Mutating a nanobody against a Prevotellaceae HTH domain-containing protein

The target was an HTH domain-containing protein from Prevotellaceae, or possibly one domain of it: MSESELSERQLNIISMIKGNPFVTGKEMSVTMSVTQRTIERDLSVLQKAGIIRHEGRVNAGVWVILEQGNTNS

The starting nanobody, numbered sequentially rather than by an antibody scheme, was: EVQLVESGGGLVQPGGSLTLSCAASGFISSIDAMAWYRQAPGKKRELVAGISSGGSTRYMDSVKGRFTISRDNAKNSVYLQMNSLRAEDTAVYYCAAFRYGGGLLGGLKIYWGQGTLVTVSS

Predicted starting complex, target first:
Amino acid sequence: MSESELSERQLNIISMIKGNPFVTGKEMSVTMSVTQRTIERDLSVLQKAGIIRHEGRVNAGVWVILEQGNTNS
Amino acid sequence: EVQLVESGGGLVQPGGSLTLSCAASGFISSIDAMAWYRQAPGKKRELVAGISSGGSTRYMDSVKGRFTISRDNAKNSVYLQMNSLRAEDTAVYYCAAFRYGGGLLGGLKIYWGQGTLVTVSS
């Protein structure tokens, strides 16, 4: 999935991660004034597209933006 | 590149305190966040505490209220104040620096220090 296929909200989630890689979905939902379910859906889309991955525990982890152009695994 | 040097590890009794320090050098103006990780024998390395460039902090549940991460932008340093130490805190502690590549979809690169051993034992 390319950058041009992402919604404005999904692009804002990526920007929020770059500003704070420790951000939680709950914090995103509060900041963006949307439901937590909406954020969870967007995060799922971004993860399935191979754009982001969560490393570590749910409440003590890091959102990783995956390097484009590298092999998958 | 970013280079990280940790200090402050050692042997301490349960209930004691230590302060870990990490000094960053190199292309530090592009660091997006810094963190402390730890790895106990036989366990996966795990995030202990993180601090973003904007000052937002994150702690693992077992250290909340006991550990405090802070930074000194003038000295390009991050600190972990560890109080009320427990045997379960025994681990090698690693400083990490987080840098995202250019553009919105620039990938994350993590730079690691060599680690400093913290042993909590009576």

All structures and binding outcomes described here were computed, not measured.

The first mutant, G54S, altered a CDR2 glycine that had no stable contact with the target. It was predicted to be neutral. Serine made no lasting contact either, which probably explains the result, and the starting design remained the running best.

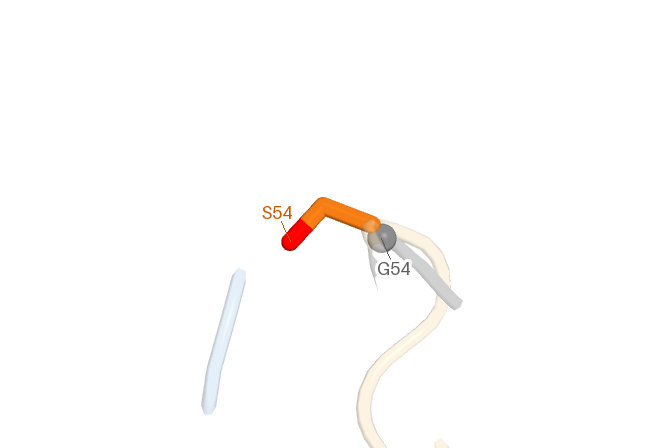
G54S, with no target residue near enough to draw; close-ups show the old side chain in gray, the new one in orange and target residues in blue. Each close-up shows one of several predicted models, with close polar atoms joined by dashes; the text follows the consensus of the predictions, so the two can differ.

F98R replaced a CDR3 phenylalanine that lay against the target's Pro21, Phe22 and Val62. The mutant was a far poorer predicted binder, and it could not be placed on the target with confidence. Burying a charge against this nonpolar patch was probably too costly.

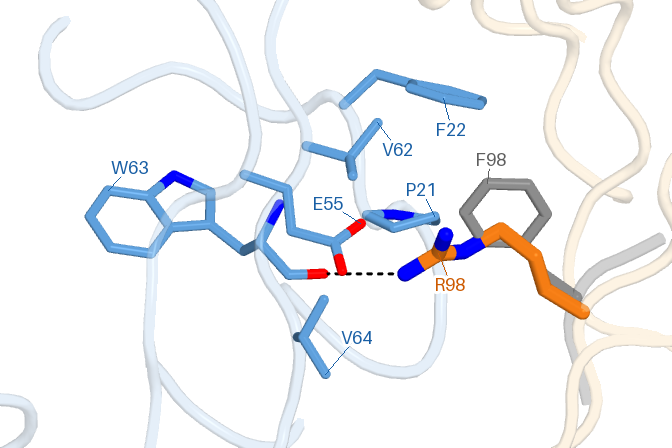
F98R among target residues including Pro21, Phe22 and Val62.

L105K changed a CDR3 leucine that touched the target's Glu3 and Ile14. It was predicted to weaken binding. The modelled arrangement was too uncertain to assign contacts, but a charged group may have been unwelcome beside Ile14, despite the nearby glutamate.

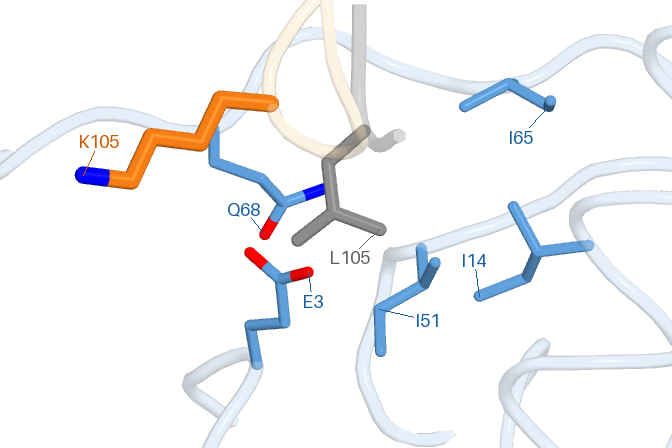
L105K with target Glu3, Ile14, Ile51, Ile65 and Gln68.

In CDR1, D32N replaced an aspartate that only grazed the target's Lys18. The mutation was predicted to be beneficial and entered the running best. Asn32 formed a hydrogen bond to the backbone of Lys18, although binder Phe98 lost contact with target Pro21. Asparagine has nearly the shape of aspartate but can donate a hydrogen bond to a backbone carbonyl, a likely source of the gain.

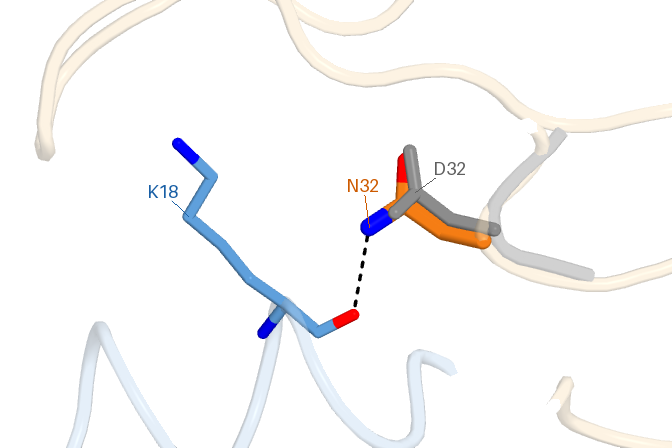
D32N beside target Lys18.

G107P altered a CDR3 glycine whose backbone was hydrogen-bonded to the target's Glu67. It was predicted to strengthen binding, making D32N/G107P the running best. Proline rested against Glu67 in place of the hydrogen bond, and binder Phe98 regained target Pro21. Because its ring restricts the backbone, proline may have steadied the loop in a shape suited to binding.

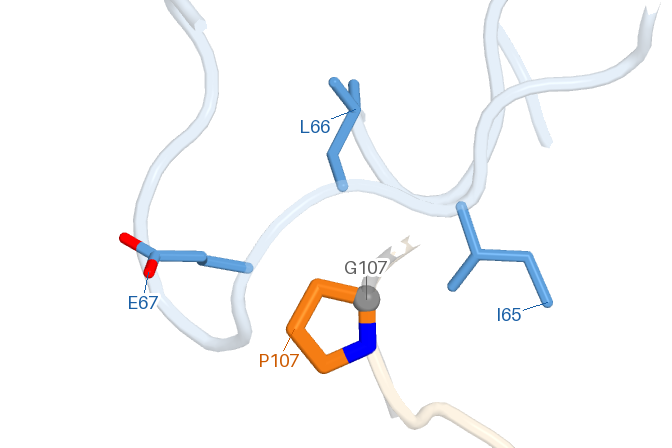
G107P with target Ile65, Leu66 and Glu67.

N32P exchanged the new asparagine, bonded to the backbone of target Lys18, for proline. This was predicted to be deleterious. Pro32 held no consistent contact with the target, and its inability to donate a hydrogen bond was a plausible cause.

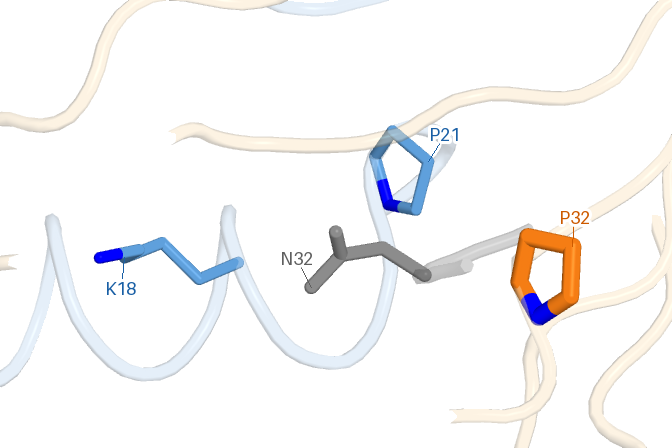
N32P with target Lys18 and Pro21.

M34L changed a CDR1 methionine in marginal contact with the target's Phe22. It was predicted to be tolerated, without a gain, and was not carried forward. Leucine was just as peripheral, suggesting that neither side chain contributed much to the interface.

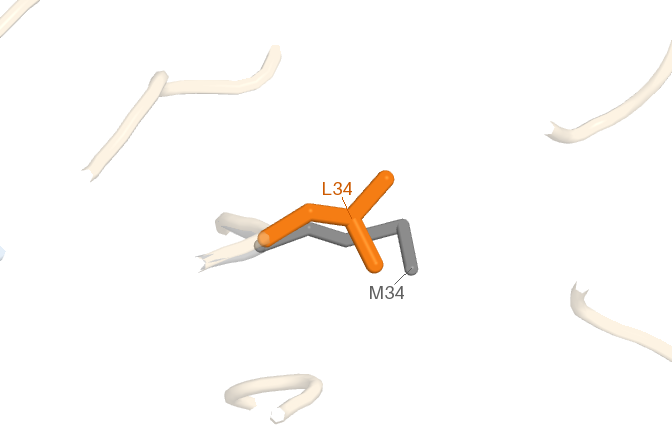
M34L, with no target residue close enough to be shown.

Y59S replaced a CDR2 tyrosine that brushed the target's Asn59 and Ala60. Predicted binding was about the same, and the running best stood. Serine kept these faint contacts, while binder Ala35 lost its packing against target Phe22. The tyrosine ring apparently did little for the interaction.

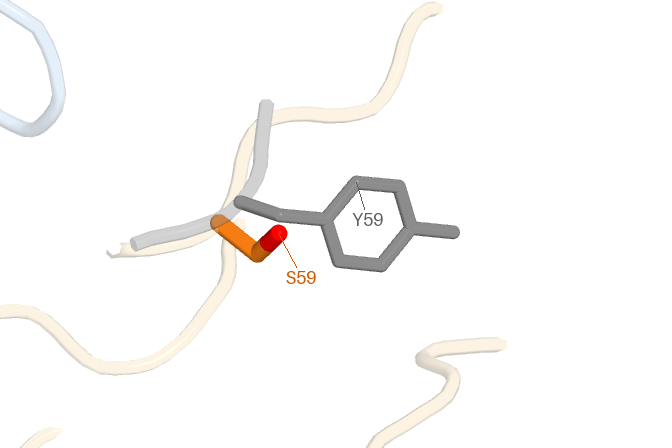
Y59S, with no target residue within drawing range.

Y100L altered a CDR3 tyrosine that nestled against the target's Ile17, Lys18, Pro21 and Ile65 and formed a hydrogen bond to the backbone of Trp63. The mutation was predicted to be severely damaging. Leucine retained only the Lys18 contact. Elsewhere, binder Leu104 lost target Ile14, and binder Leu108 traded target Val64 for Pro21. Shorter and lacking a hydroxyl, leucine probably could neither fill the site nor anchor the surrounding loop.

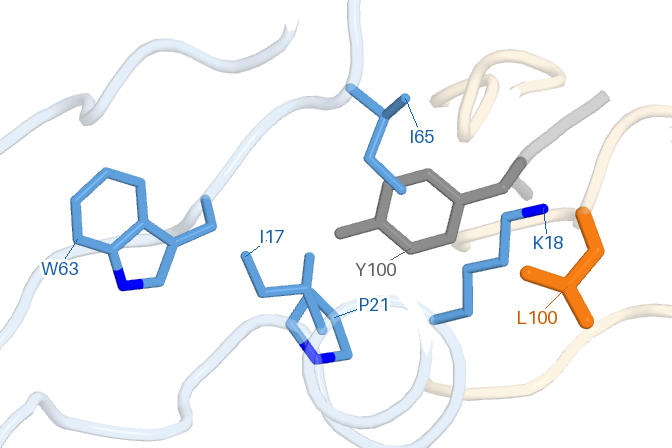
Y100L with target Ile17, Lys18, Pro21, Trp63 and Ile65.

R58Y replaced a CDR2 arginine that lay along the target's Phe22, hydrogen-bonded to its backbone and formed a salt bridge with target Glu27. The mutant was a poorer predicted binder. Tyrosine touched target Phe22 and Ala60 but made neither polar interaction. The binder also lost the salt bridge from Glu46 to target Arg57, the packing of Leu47 against target Ala60, and the hydrogen bond from Asp61 to target Asn59. The rigid ring may have displaced this whole edge of the interface.

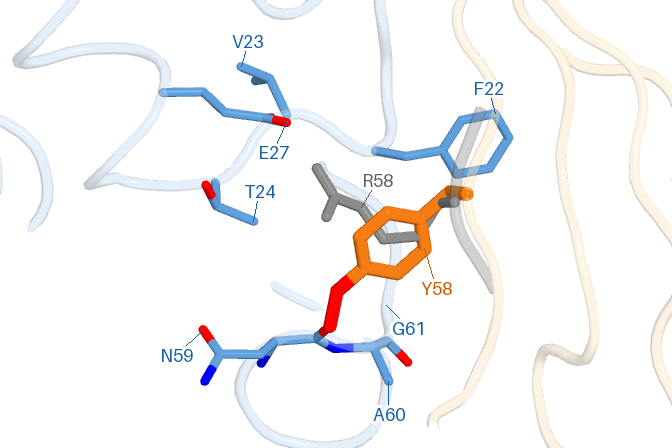
R58Y among target residues including Phe22, Glu27, Asn59 and Ala60.

R58G put glycine in place of the same arginine, the partner of target Phe22 and Glu27. It was predicted to weaken binding greatly. Gly58 scarcely reached Phe22, binder Ala35 and Leu47 both lost their contact with that ring, and Leu47 also lost target Ala60. A side chain at position 58 seemed necessary to support the packing around Phe22.

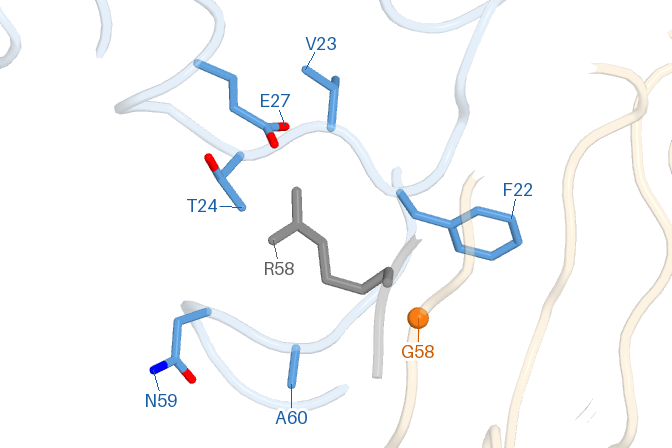
R58G among target residues including Phe22, Glu27 and Ala60.

F98L returned to the CDR3 phenylalanine that contacted target Pro21, Phe22 and Val62. The mutation was predicted to be advantageous, and D32N/F98L/G107P became the running best. Leucine touched the same residues, so the contacts alone did not explain the gain. Unlike arginine, it kept the site nonpolar, and its smaller size may have allowed an easier fit than phenylalanine.

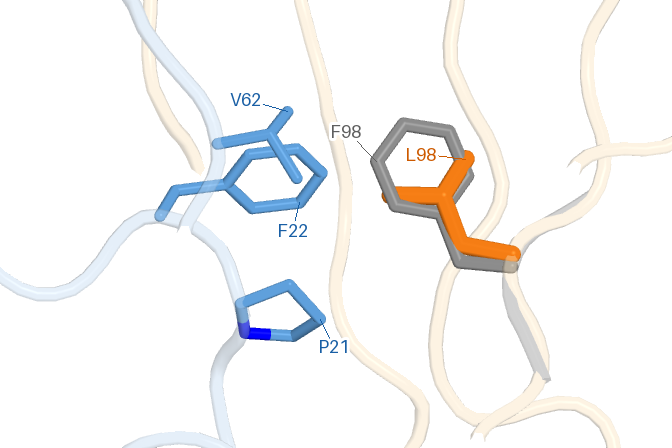
F98L with target Pro21, Phe22 and Val62.

On this background, R58L replaced the arginine that engaged target Phe22 and Glu27. It was predicted to be neutral, and arginine was retained. Leucine lay against target Phe22 and Ala60 without the hydrogen bond or salt bridge, but the neighbouring contacts survived, as they had not with tyrosine or glycine. Together, the variants suggested that well-fitting bulk mattered more here than charge.

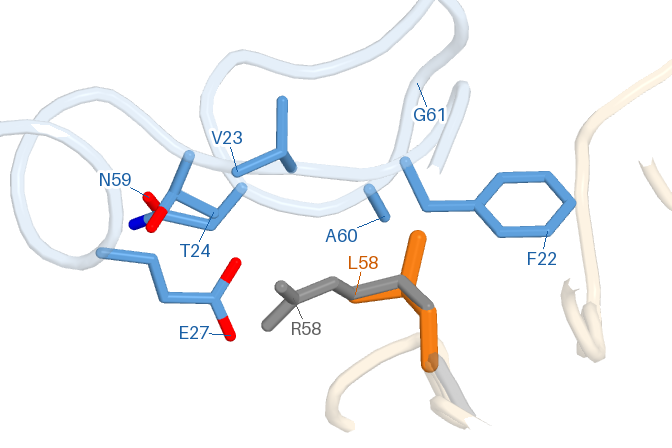
R58L among target residues including Phe22, Glu27 and Ala60.

S52H changed a CDR2 serine that sat against the target's Asn20. It was predicted to be deleterious. Histidine still touched Asn20, while in CDR3 a backbone hydrogen bond to target Lys18 was lost at Leu104 and gained at Gly101. These changes gave no clear explanation, though the larger ring may have been crowded.

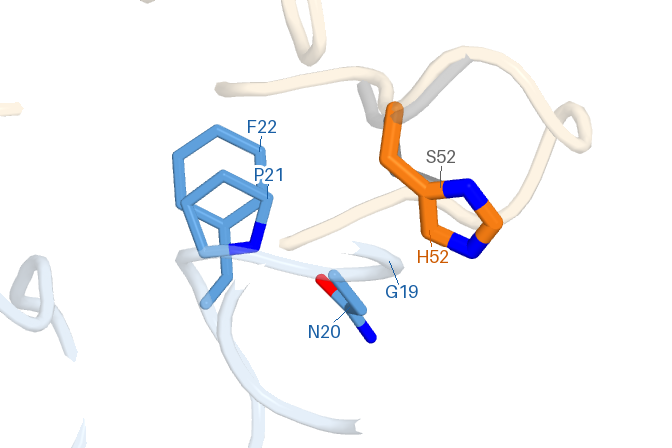
S52H with target Gly19, Asn20, Pro21 and Phe22.

N32Q lengthened the CDR1 side chain that bonded to the backbone of target Lys18. The result was a poorer predicted binder. Glutamine only skimmed target Lys18 and Pro21, and the hydrogen bond was gone. It carries the same amide as asparagine, but the extra methylene probably put that group out of position.

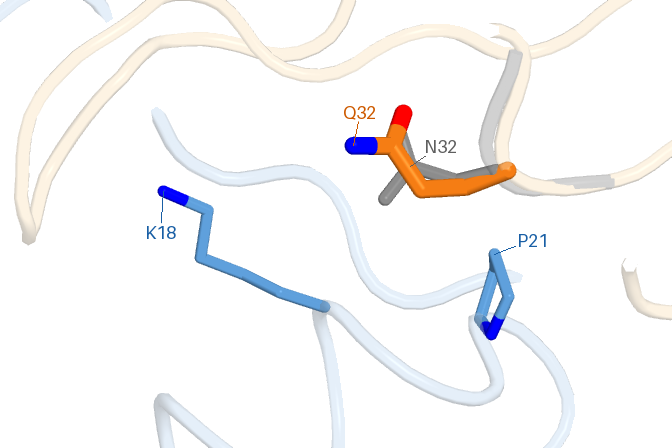
N32Q with target Lys18 and Pro21.

G103D replaced a CDR3 glycine whose backbone formed a hydrogen bond to target Lys18. The mutation was predicted to be tolerated but was not kept. Aspartate preserved the bond, and binder Gly101 gained its own backbone bond to Lys18. An interaction made through the main chain presumably left some freedom in the side chain.

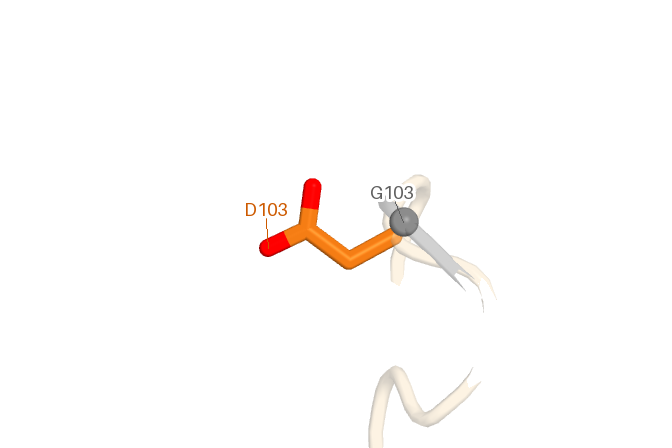
G103D, with no target residue near enough to be drawn.

L104R altered a CDR3 leucine that contacted the target's Glu3, Leu11 and Ile14 and bonded to Lys18 through its own backbone. It was predicted to be neutral, so leucine stayed. Arginine still touched Glu3 and Leu11 and added a salt bridge to Glu3, but lost Ile14 and the bond to Lys18, while binder Gly101 gained a backbone bond to that lysine. The gains and losses may have roughly cancelled.

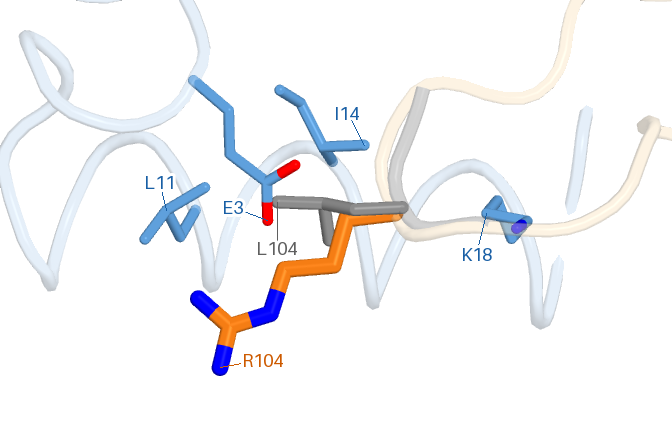
L104R with target Glu3, Leu11, Ile14 and Lys18.

N32I substituted a branched, nonpolar residue for the asparagine bonded to the backbone of target Lys18. It was predicted to weaken binding. Isoleucine settled against target Gly19 and Pro21, but this packing apparently did not repay the lost hydrogen bond, which asparagine alone had made among the residues tried here.

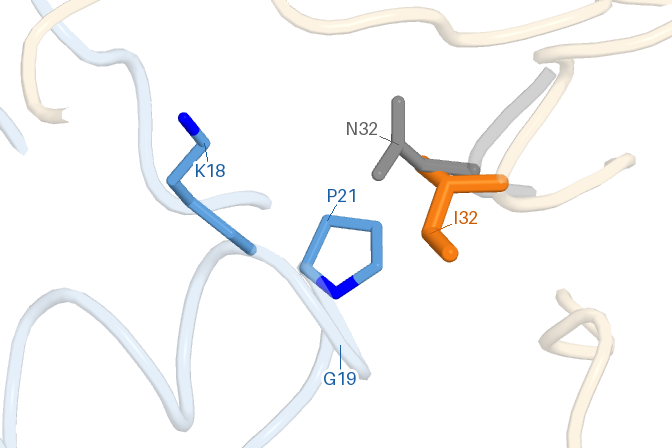
N32I with target Lys18, Gly19 and Pro21.

L105M changed the CDR3 leucine that now touched target Glu3, Ile14 and Gln68. Predicted binding was essentially unchanged, and the mutation was not adopted. Methionine kept those contacts and also reached target Ile51, while binder Gly101 gained a backbone hydrogen bond to target Lys18. Taken with the lysine mutant, this suggested that nonpolar character mattered more than extra reach.

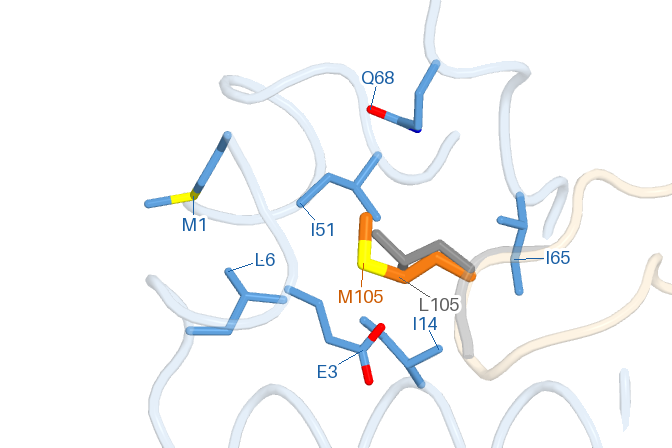
L105M among target residues including Glu3, Ile14, Ile51 and Gln68.

The best design overall was D32N/F98L/G107P, a far better predicted binder than the starting nanobody, with a confidently modelled interface. Its sequence was: EVQLVESGGGLVQPGGSLTLSCAASGFISSINAMAWYRQAPGKKRELVAGISSGGSTRYMDSVKGRFTISRDNAKNSVYLQMNSLRAEDTAVYYCAALRYGGGLLGPLKIYWGQGTLVTVSS

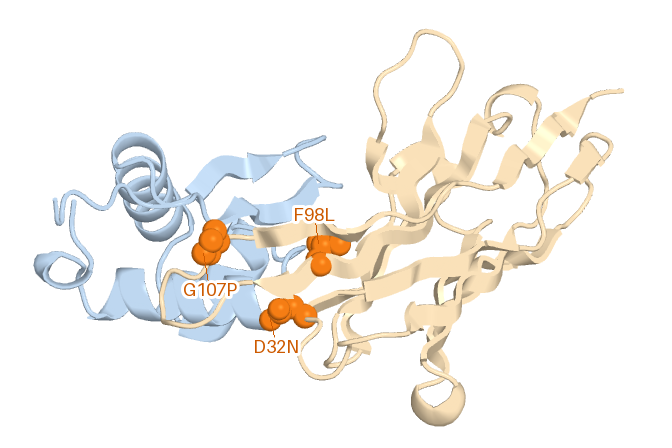
The final complex, with the target in pale blue, the binder in pale orange and the D32N/F98L/G107P side chains as orange spheres.

The predictions favored a binder that enclosed the target's Pro21 and Phe22 with well-fitting side chains, supplied by binder Ala33, Leu47, Arg58, Leu98 and Tyr100. Position 98 did best with leucine, less well with phenylalanine and very poorly with arginine. Position 100 strongly favored tyrosine over leucine, probably for both its ring and its hydrogen bond to the backbone of target Trp63. Position 58 accepted arginine or leucine, whereas tyrosine and especially glycine disturbed the nearby contacts.

Around this core, the predictions favored asparagine at binder position 32 to meet the backbone of target Lys18, proline at 107 beside target Glu67, and leucine or methionine at 105 against target Ile14. They argued against proline, glutamine or isoleucine at 32, lysine at 105, and histidine in place of the small serine at 52. Binder positions 34, 54, 59, 103 and 104 accepted the substitutions tried, with no predicted gain in binding.